Mutating an antibody against a bacterial SnoaL-like protein

The target is a bacterial SnoaL-like domain-containing protein: MLEFRTAVEARDADAIAATLAEDVVFHSPVAFRPYPGKAMTAAILRGVLRVFEDFRYVRELSGDGGREHALMFEARIGDVAVTGCDFLHLDDDGLIDDFMVMVRPLSAAQALAAAMAAQFERIKAESEAG

The starting binder is an antibody Fv, its heavy chain (HC) and light chain (LC) each numbered sequentially: VH: QVQLVQSGAEVKKPGSSVKVSCKASGGTLSNVNVHWVRQAPGQGLEWMGEIDTTLVSTDYNQRFKGRVTITADESTSTAYMELSSLRSEDTAVYYCARNSDGLPSYVLAIWGQGTLVTVSS VL: DIVMTQTPLSLSVTPGQPASISCRSSQSVQVSPGRFSLHWYLQKPGQSPQLLIYEVSNRLSGVPDRFSGSGSGTDFTLKISRVEAEDVGVYYCMQLLHIPGTFGQGTKLEIK

Folding the sequences together gives this model.
């Protein structure tokens, strides 16, 4: 069983961070730049936990001998419905080293961008503390 | 095609500040990353920082620690870089650059013409 | 800071001959599997830098096919199959996965 999914469903930010490789790179659905490193990725995910309501995974696909996972989710931001997918690659130690998120539809992406922009200074500060 | 047009050359005294503008022509600065790169006379290129106009978030080269401020005004399609507490070694050509549509934010595909800032007493 | 080391720093080439420039990063610049934040810029005399190749091997539209890039991990190469007079300038490799973005020292290409 994928430890990441278990940690997210438990809303356990420390357990989520424990699934990340030190050299993980996070690819945001709403920002162009990649975010390298475990501390920053964990801070972004902590921020996302604060933004998404009624979050649940609804579908999971795996491939490449268990190295690739796609976790489709549903959530809300206020009245805006969000559908998205977490694409995860695992290294030789079973830790996530590549993490991409996509969301739909356009209104969800816009709502997520606004909500994350409102928190981004806090996210940056959290990444520096830990 | 988007072009970046920068403000003109400036002569400044040590201890003062300079604010260089970078205006998009033929496009906007919405949902892009705008970067600032400088080049001292006879030297290589030095990345100074960037602004993500989607998140309204900046990242700076710590070498400039607190002296550089990058902003953007989407209504005028103009980005700005302000460098404070100027020293003679800040004499350089300052470039703005951005990604082009369809390329990642870390790819500096479109460059301004450069702005010479001379710091002398 | 990620150090980008270019070799050679200066190159003098007879027109029509090949040229090769190496760039080594002090750490991995891998963005995702098979993709690297390693880009090549040319600054012709008196001009702004211009992008030639992004993500190791992708030529920007309008860049002649005599320019090619290769590499992975931390070792990257820009090749010019047949140098022409218009290729004169300073070539920079660059990474911008890690903040701060960093350029190599530059390689000045001249015609013999």
């Amino acid at each position: 069983m994928l430890e990441f999914r278990t940690a997210v469903e438990a809303r356990d930010a420390d357990a989520i961070a424990a699934t990340l490789a030190e050299d993980v790179v996070f690819h945001s659905p709403v920002a162009f730049r990649p975010y390298p490193g475990k501390a920053m990725t964990a801070a972004i995910l902590r921020g996302v936990l604060r933004v998404f309501e009624d979050f649940r995974y609804v579908r999971e696909l795996s491939g490449d001998g268990g190295r690739e996972h796609a976790l489709m989710f549903e959530a809300r931001i206020g009245d805006v419905a969000v559908t998205g997918c977490d694409f995860l690659h695992l290294d030789d130690d079973g830790l996530i080293d590549d993490f991409m998120v996509m969301v739909r539809p356009l209104s969800a992406a816009q709502a997520l961008a606004a909500a994350m922009a409102a928190q981004f200074e806090r996210i940056k500060a959290e990444s520096e503390a830990g | 095609q988007v072009q970046l047009v920068q403000s003109g050359a400036e002569v400044k005294k040590p201890g003062s500040s300079v604010k260089v503008s970078c205006k998009a022509s033929g496009g906007t600065l919405s949902n892009v990353n705008v970067h600032w790169v400088r080049q001292a006379p006879g030297q290589g290129l030095e990345w100074m920082g960037e602004i993500d106009t989607t998140l309204v978030s900046t990242d700076y080269n710590q070498r400039f620690k607190g002296r550089v401020t990058i902003t953007a005004d989407e209504s005028t399609s103009t980005a700005y870089m302000e460098l404070s507490s100027l020293r003679s070694e800040d004499t350089a050509v300052y470039y703005c650059a951005r990604n082009s549509d369809g390329l990642p934010s870390y790819v500096l595909a479109i460059w301004g013409q450069g702005t010479l800032v001379t710091v002398s007493s | 800071d990620i150090v980008m080391t270019q070799t050679p720093l200066s190159l003098s080439v007879t027109p029509g001959q090949p040229a090769s420039i190496s760039c080594r990063s002090s750490q991995s610049v891998q963005v995702s599997p098979g993709r690297f934040s390693l880009h090549w810029y040319l600054q012709k005399p008196g001009q702004s830098p211009q992008l030639l190749i992004y993500e190791v091997s992708n030529r920007l539209s309008g860049v002649p096919d005599r320019f090619s890039g290769s590499g992975s991990g931390t070792d990257f190469t820009l090749k010019i199959s047949r140098v022409e007079a218009e290729d004169v300038g300073v070539y920079y490799c660059m990474q911008l996965l890690h903040i701060p973005g960093t350029f190599g020292q530059g390689t000045k290409l001249e015609i013999k």

Every structure here is predicted, and every binding outcome is computed from the modelled interface rather than measured.

Is predicted binding lower or higher after mutating LC leucine 97 to asparagine? Much lower, so the starting design remains the reference, the best design so far. LC Leu97, in CDR-L3, rests against target Pro34 and Pro36. The mutant cannot be placed reliably on the target, but a polar amide is probably a poor partner for those nonpolar rings.

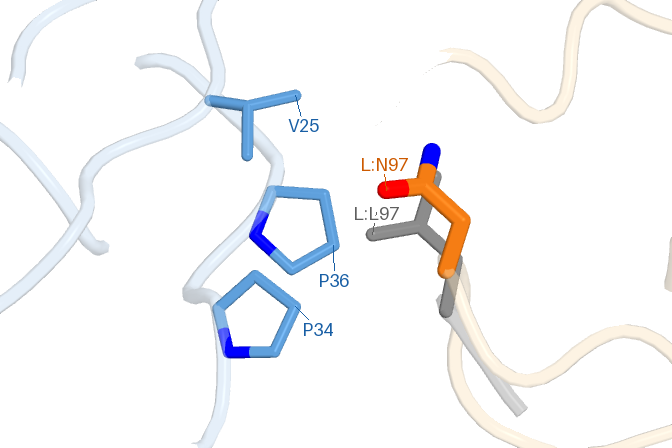
LC leucine 97 to asparagine beside target Val25, Pro34 and Pro36, with the old side chain gray, the new one orange and target residues blue. Dashes in these pictures mark polar contacts in a single prediction; only those that persist from model to model count as bonds in the text.

Is HC asparagine 99 to tyrosine a mutation I'd regret ordering? No, it improves predicted binding and becomes the reference. The asparagine in CDR-H3 only grazes target Phe32, whereas tyrosine packs against it, and HC Ser105 gains a hydrogen bond to the same residue's backbone. An aromatic ring plausibly covers the phenylalanine better than a small amide can.

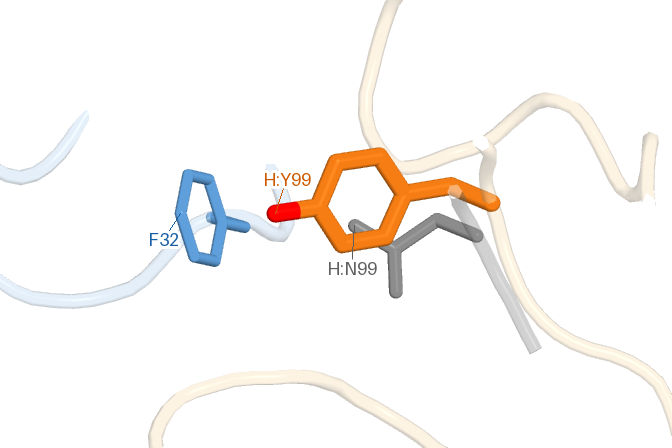
HC asparagine 99 to tyrosine, with target Phe32.

I need a binder at least as good as the reference. Does combining HC serine 30 to lysine, LC valine 29 to isoleucine and LC histidine 98 to phenylalanine clear that bar? Yes, it roughly matches it in prediction, though the mutations are not kept. The first two positions, in CDR-H1 and CDR-L1, have no consistent target contact before or after. LC Phe98 lies against target Pro36 as the histidine does, one flat ring standing in for another.

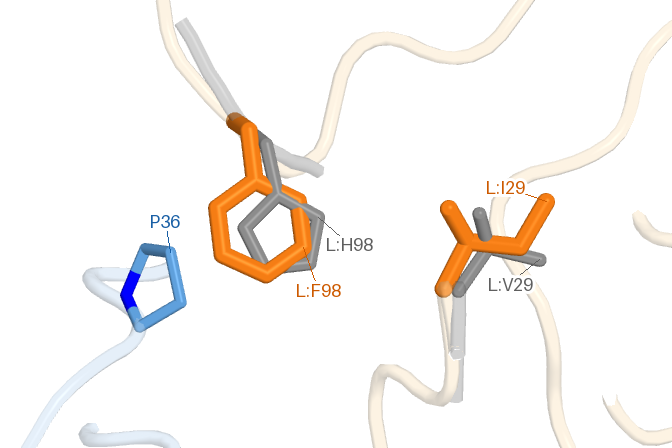
LC histidine 98 to phenylalanine and LC valine 29 to isoleucine, with target Pro36.

Do HC serine 30 to lysine, LC valine 29 to isoleucine and LC leucine 96 to valine together raise, lower or preserve predicted binding? They raise it greatly, and all three enter the reference. None of these positions engages the target steadily, before or after. Instead, HC Tyr106 gains packing against target Phe32 and Arg33, while HC Ser105 gives up its packing and hydrogen bond with that phenylalanine. The previous mutant shares the first two mutations, which hints that LC Val96 in CDR-L3 lets CDR-H3 settle differently, but the valine is not tested alone.

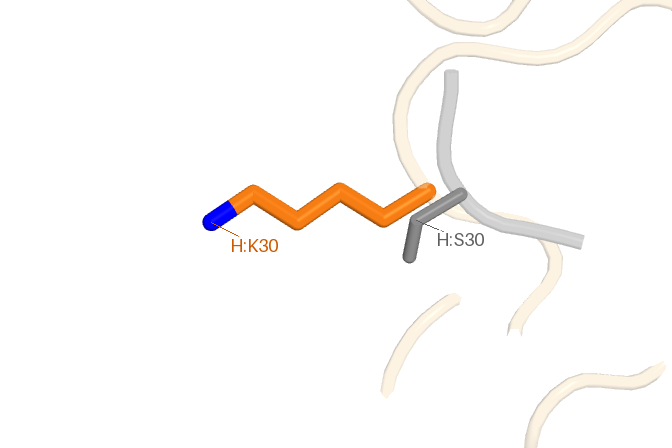
HC serine 30 to lysine, with no target residue near enough to show.

Is modelled binding lower or higher after LC glycine 101 to proline? Far lower, and the reference stands. Neither residue has a lasting target contact from this CDR-L3 position, yet HC Tyr106 loses target Phe32 and HC Ser105 returns to it. Proline restricts the backbone where glycine leaves it free, so it may disturb the neighbouring loops.

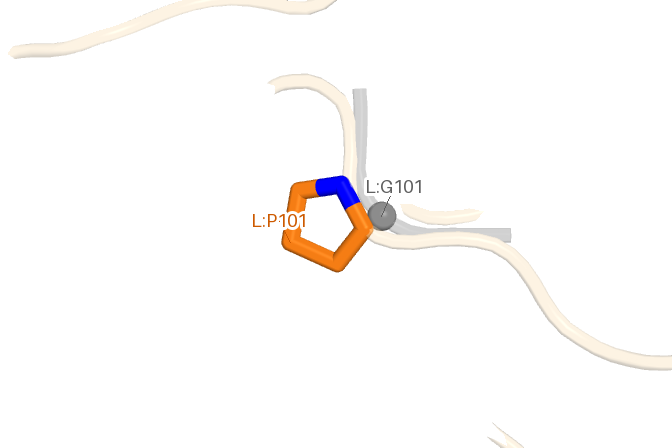
LC glycine 101 to proline, with no target residue close enough to draw.

Would I regret ordering HC threonine 54 to valine, HC tyrosine 99 to asparagine and HC aspartate 101 to asparagine together? Probably; predicted binding gets much worse. HC position 54 still only brushes the target, and HC position 101 still makes no steady contact. HC Asn99 lacks the tyrosine's contact with target Phe32, HC Tyr106 loses target Phe32 and Arg33, and HC Ser57 loses a hydrogen bond to target Lys124. Undoing the earlier aromatic gain is a likely contributor.

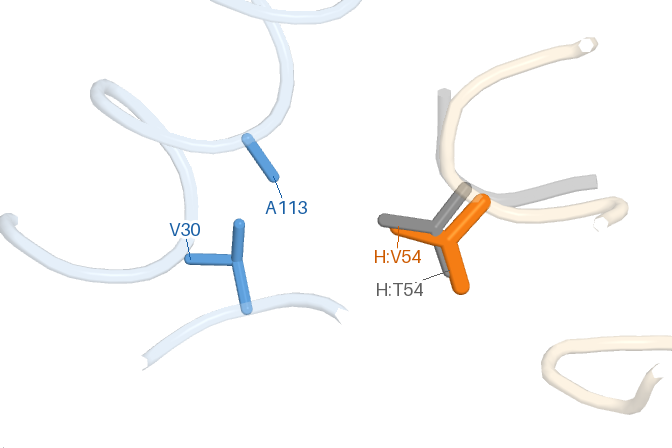
HC threonine 54 to valine, with target Val30 and Ala113.

Does HC threonine 54 to valine alone clear the bar set by the reference? Yes, it is predicted to match it, without replacing it. These similarly sized side chains in CDR-H2 both skim target Val30, Ala113 and Ala117. That points to the other two mutations as the source of the preceding loss.

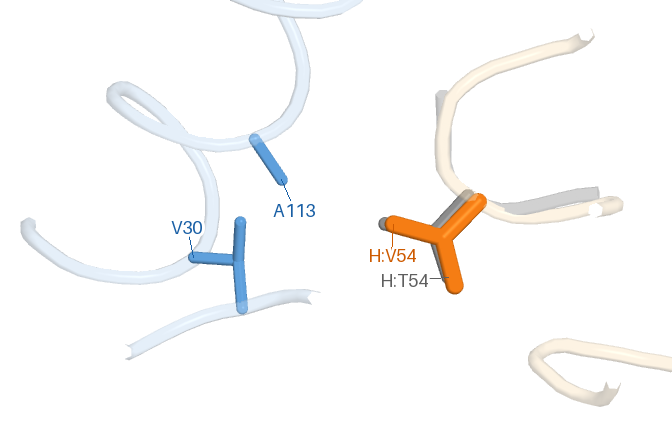
HC threonine 54 to valine near target Val30 and Ala113.

Do HC serine 105 to threonine, LC valine 31 to tyrosine and LC histidine 98 to tyrosine raise, lower or preserve computed binding? They preserve it, and the reference is unchanged. LC Tyr31 keeps the valine's backbone hydrogen bond to target His27 and adds packing against target Val25 and His27. LC Tyr98 still covers target Pro36, and HC Thr105 still only grazes target Phe32. New hydrogen bonds join LC Ser32 to target His27 and Asp98, and the LC Val96 backbone to target Arg33. The contacts do not explain why these additions bring no gain.

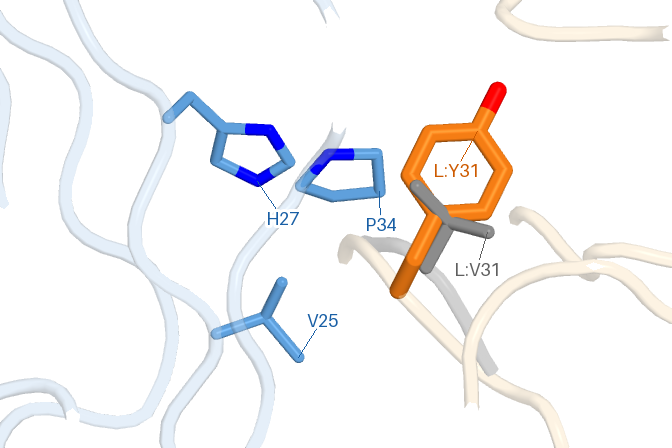
LC valine 31 to tyrosine, with target Val25, His27 and Pro34.

Is predicted binding lower or higher after HC serine 57 to phenylalanine, HC serine 105 to valine and LC proline 33 to arginine? Much lower, so none is kept. LC Arg33, in CDR-L1, stays against target His89 and trades the proline's packing on target Asp98 for salt bridges to target Asp64 and Glu68. HC Val105 gains packing on target Phe32, but HC Tyr99 loses it. HC Phe57 meets target Ala117 and Phe120 without the serine's hydrogen bond to target Lys124, and HC Leu55 loses target Met116 and Phe120. The larger side chains may displace useful neighbours.

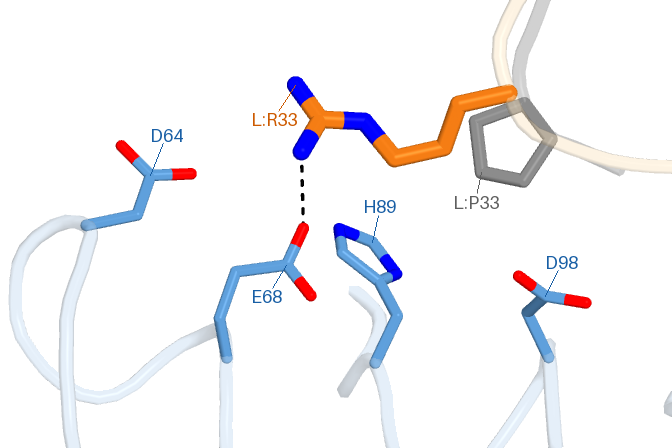
LC proline 33 to arginine, with target Asp64, Glu68, His89 and Asp98.

Would I regret ordering HC aspartate 59 to glutamate, HC proline 104 to alanine and LC isoleucine 99 to phenylalanine? Not really; expected binding is about the same, and the reference stays. HC Glu59 retains the negative charge and the salt bridge to target Lys124, while HC Ala104 is as marginal to target Phe32 as the proline. LC Phe99 takes over the isoleucine's packing against target Arg33. HC Glu50 loses its salt bridge to that arginine, apparently at no net cost in this combination.

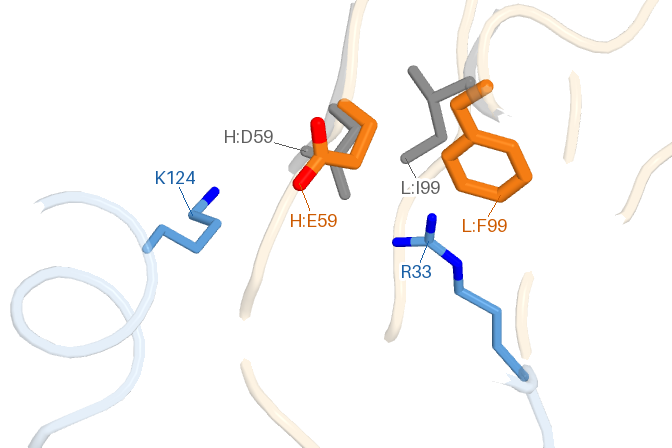
HC aspartate 59 to glutamate and LC isoleucine 99 to phenylalanine, with target Arg33 and Lys124.

If I need to equal the reference, is LC serine 32 to tyrosine good enough? Yes, the prediction is level, though the mutation is not carried forward. The serine in CDR-L1 hardly reaches target His27 and Asp98, while tyrosine lies against target His27 and Met100. There seems to be room for a ring here, but little reward.

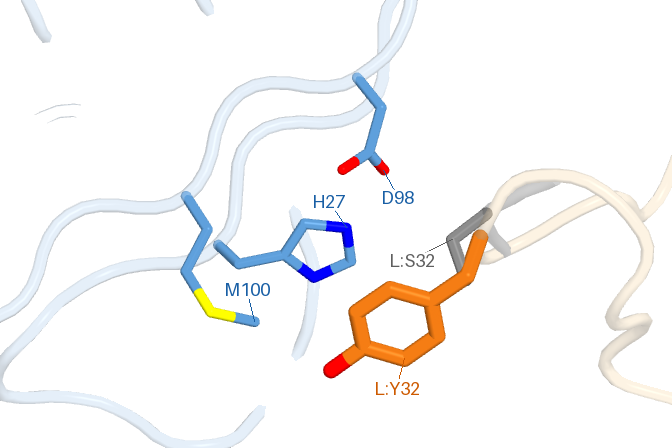
LC serine 32 to tyrosine, with target His27, Asp98 and Met100.

Do HC asparagine 33 to aspartate, HC tyrosine 99 to asparagine and LC serine 32 to tyrosine raise, lower or preserve predicted binding? They lower it sharply. Despite its charge, HC Asp33 in CDR-H1 only brushes target Arg33, as the asparagine does. LC Tyr32 repeats the contacts that are neutral on their own. Suspicion falls on HC Asn99, which scarcely reaches target Phe32, while HC Tyr106 again lets go of target Phe32 and Arg33.

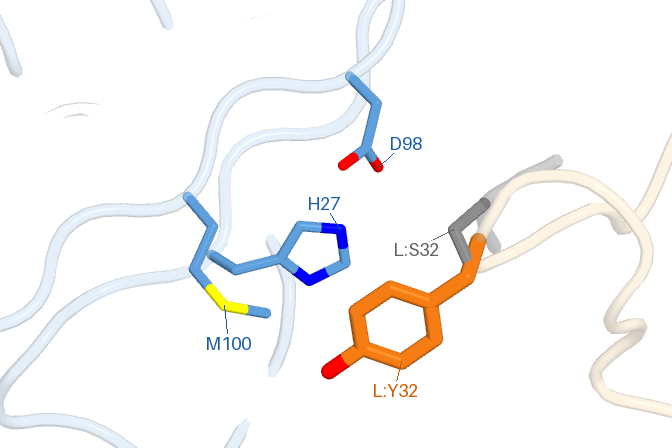
LC serine 32 to tyrosine beside target His27, Asp98 and Met100.

Is computed binding lower or higher after HC serine 105 to asparagine, LC proline 33 to valine and LC leucine 97 to valine? Far lower. The shorter LC Val97 keeps target Pro36 but loses Pro34, and LC Val33 keeps target His89 but loses Asp98. HC Asn105 and HC Val32 gain packing on target Phe32 as HC Tyr106 loses it. Thinner light-chain packing is a plausible cause, though no single mutation can be blamed.

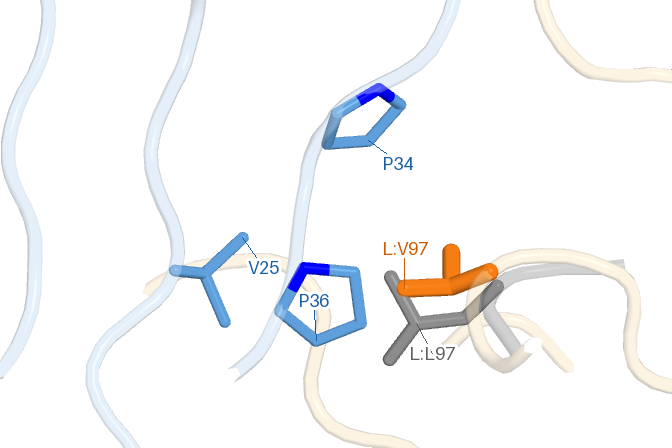
LC leucine 97 to valine, with target Val25, Pro34 and Pro36.

Is a mutant with HC tyrosine 99 to asparagine, HC serine 105 to threonine and LC proline 33 to isoleucine one I'd regret ordering? Probably; modelled binding drops steeply. HC Thr105 gains a hydrogen bond to the backbone of target Arg33, but HC position 99 loses target Phe32 and LC position 33 loses target Asp98. HC Ser57 and HC Asp59 both lose their bonds to target Lys124, and HC Tyr106 loses target Arg33. HC Pro104 now meets target Phe32, which apparently cannot make up for all this.

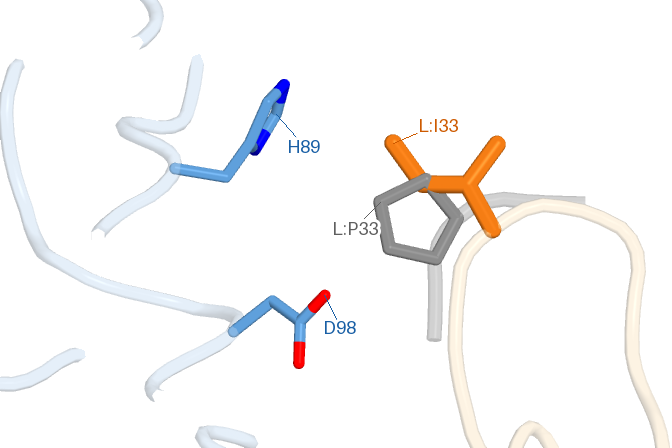
LC proline 33 to isoleucine, with target His89 and Asp98.

Does combining HC threonine 54 to leucine, HC tyrosine 99 to phenylalanine and LC leucine 97 to isoleucine give a binder at least as good as the reference? No, it is predicted to fall far short. Locally, little seems amiss: HC Leu54 now packs against target Val30 and Ala113, HC Phe99 keeps target Phe32, and LC Ile97 keeps target Pro34 and Pro36. However, HC Tyr106 loses target Phe32 and Arg33 as HC Ser105 returns to the phenylalanine, suggesting that even modest changes can rearrange CDR-H3.

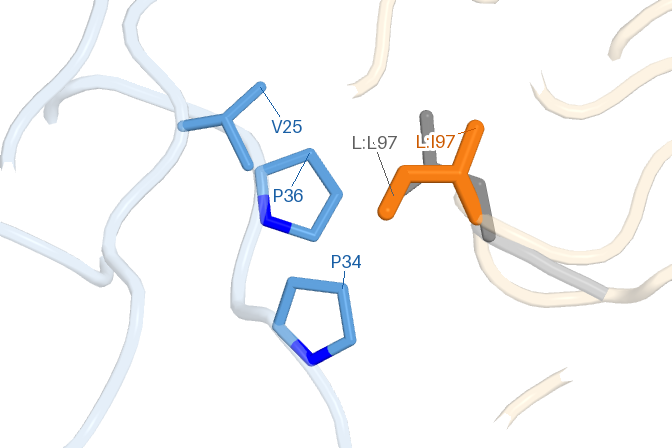
LC leucine 97 to isoleucine, with target Val25, Pro34 and Pro36.

Does HC threonine 58 to leucine raise, lower or preserve predicted binding? It lowers it greatly, so the threonine stays. This CDR-H2 position hydrogen bonds to target Lys124 through its backbone with either side chain, and the contacts do not account for the loss.

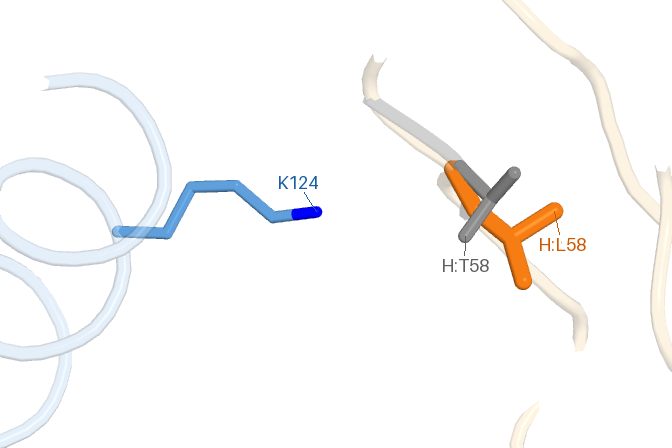
HC threonine 58 to leucine, with target Lys124.

Is expected binding lower or higher after HC serine 57 to isoleucine? Much lower, and the reference holds. Isoleucine still touches target Phe120 but has no hydroxyl to bond with target Lys124. HC Leu55 shifts from target Met116 and Phe120 to Ala113, and HC Tyr106 loses target Phe32. As with phenylalanine here, a bulkier nonpolar side chain appears both to remove a hydrogen bond and to unsettle CDR-H2 on the target helix.

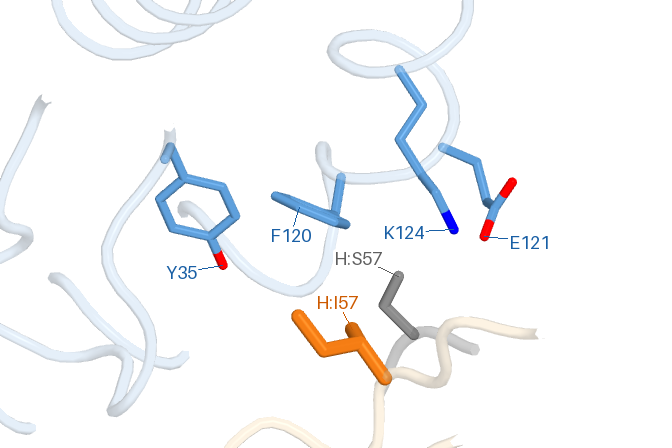
HC serine 57 to isoleucine, with target Tyr35, Phe120, Glu121 and Lys124.

The best design overall carries HC serine 30 to lysine, HC asparagine 99 to tyrosine, LC valine 29 to isoleucine and LC leucine 96 to valine. It is predicted to bind far better than the start, with a confidently modelled interface.

Its sequence is: VH: QVQLVQSGAEVKKPGSSVKVSCKASGGTLKNVNVHWVRQAPGQGLEWMGEIDTTLVSTDYNQRFKGRVTITADESTSTAYMELSSLRSEDTAVYYCARYSDGLPSYVLAIWGQGTLVTVSS VL: DIVMTQTPLSLSVTPGQPASISCRSSQSIQVSPGRFSLHWYLQKPGQSPQLLIYEVSNRLSGVPDRFSGSGSGTDFTLKISRVEAEDVGVYYCMQVLHIPGTFGQGTKLEIK

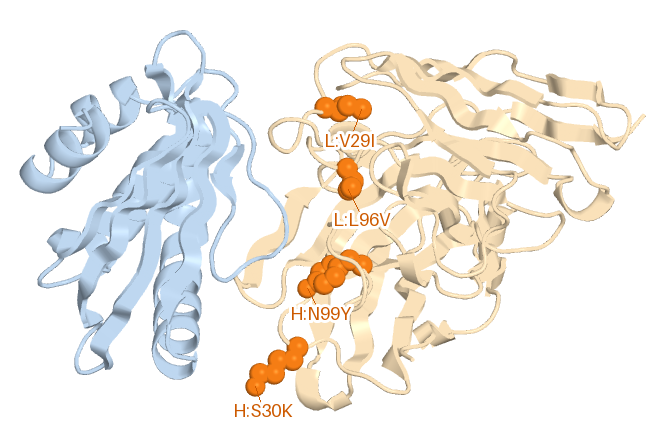
The whole final complex, with the target pale blue, the binder pale orange and the side chains that differ from the start as orange spheres.

The predictions favor a binder that covers the target loop from Phe32 to Pro36 with aromatic and nonpolar side chains. HC Tyr99 meets target Phe32, and HC Tyr106 spans target Phe32, Arg33 and Pro34, an arrangement that seems sensitive to residues outside the interface. LC Leu97 bridges target Pro34 and Pro36, a ring at LC position 98 adds to the latter contact, and LC Ile99 and the acidic HC Glu50 flank target Arg33.

On the target helix, they favor nonpolar HC Leu55 against target Met116 and Phe120, with target Lys124 held by the small, polar HC Ser57, the backbone of HC Thr58 and an acid at HC position 59. On the strands, the backbone of LC position 31 bonds to target His27, and LC Pro33 fits against target His89 and Asp98.

The predictions argue against bulky nonpolar residues at HC position 57, leucine at HC position 58, asparagine at LC position 97 and proline at LC position 101. Every mutant that replaces HC Tyr99, LC Leu97 or LC Pro33 also fares much worse, though mostly alongside other mutations. Extra contacts from CDR-L1 bring no predicted gain, so the priority is to preserve the packing around target Phe32 and the polar bonds to target Lys124.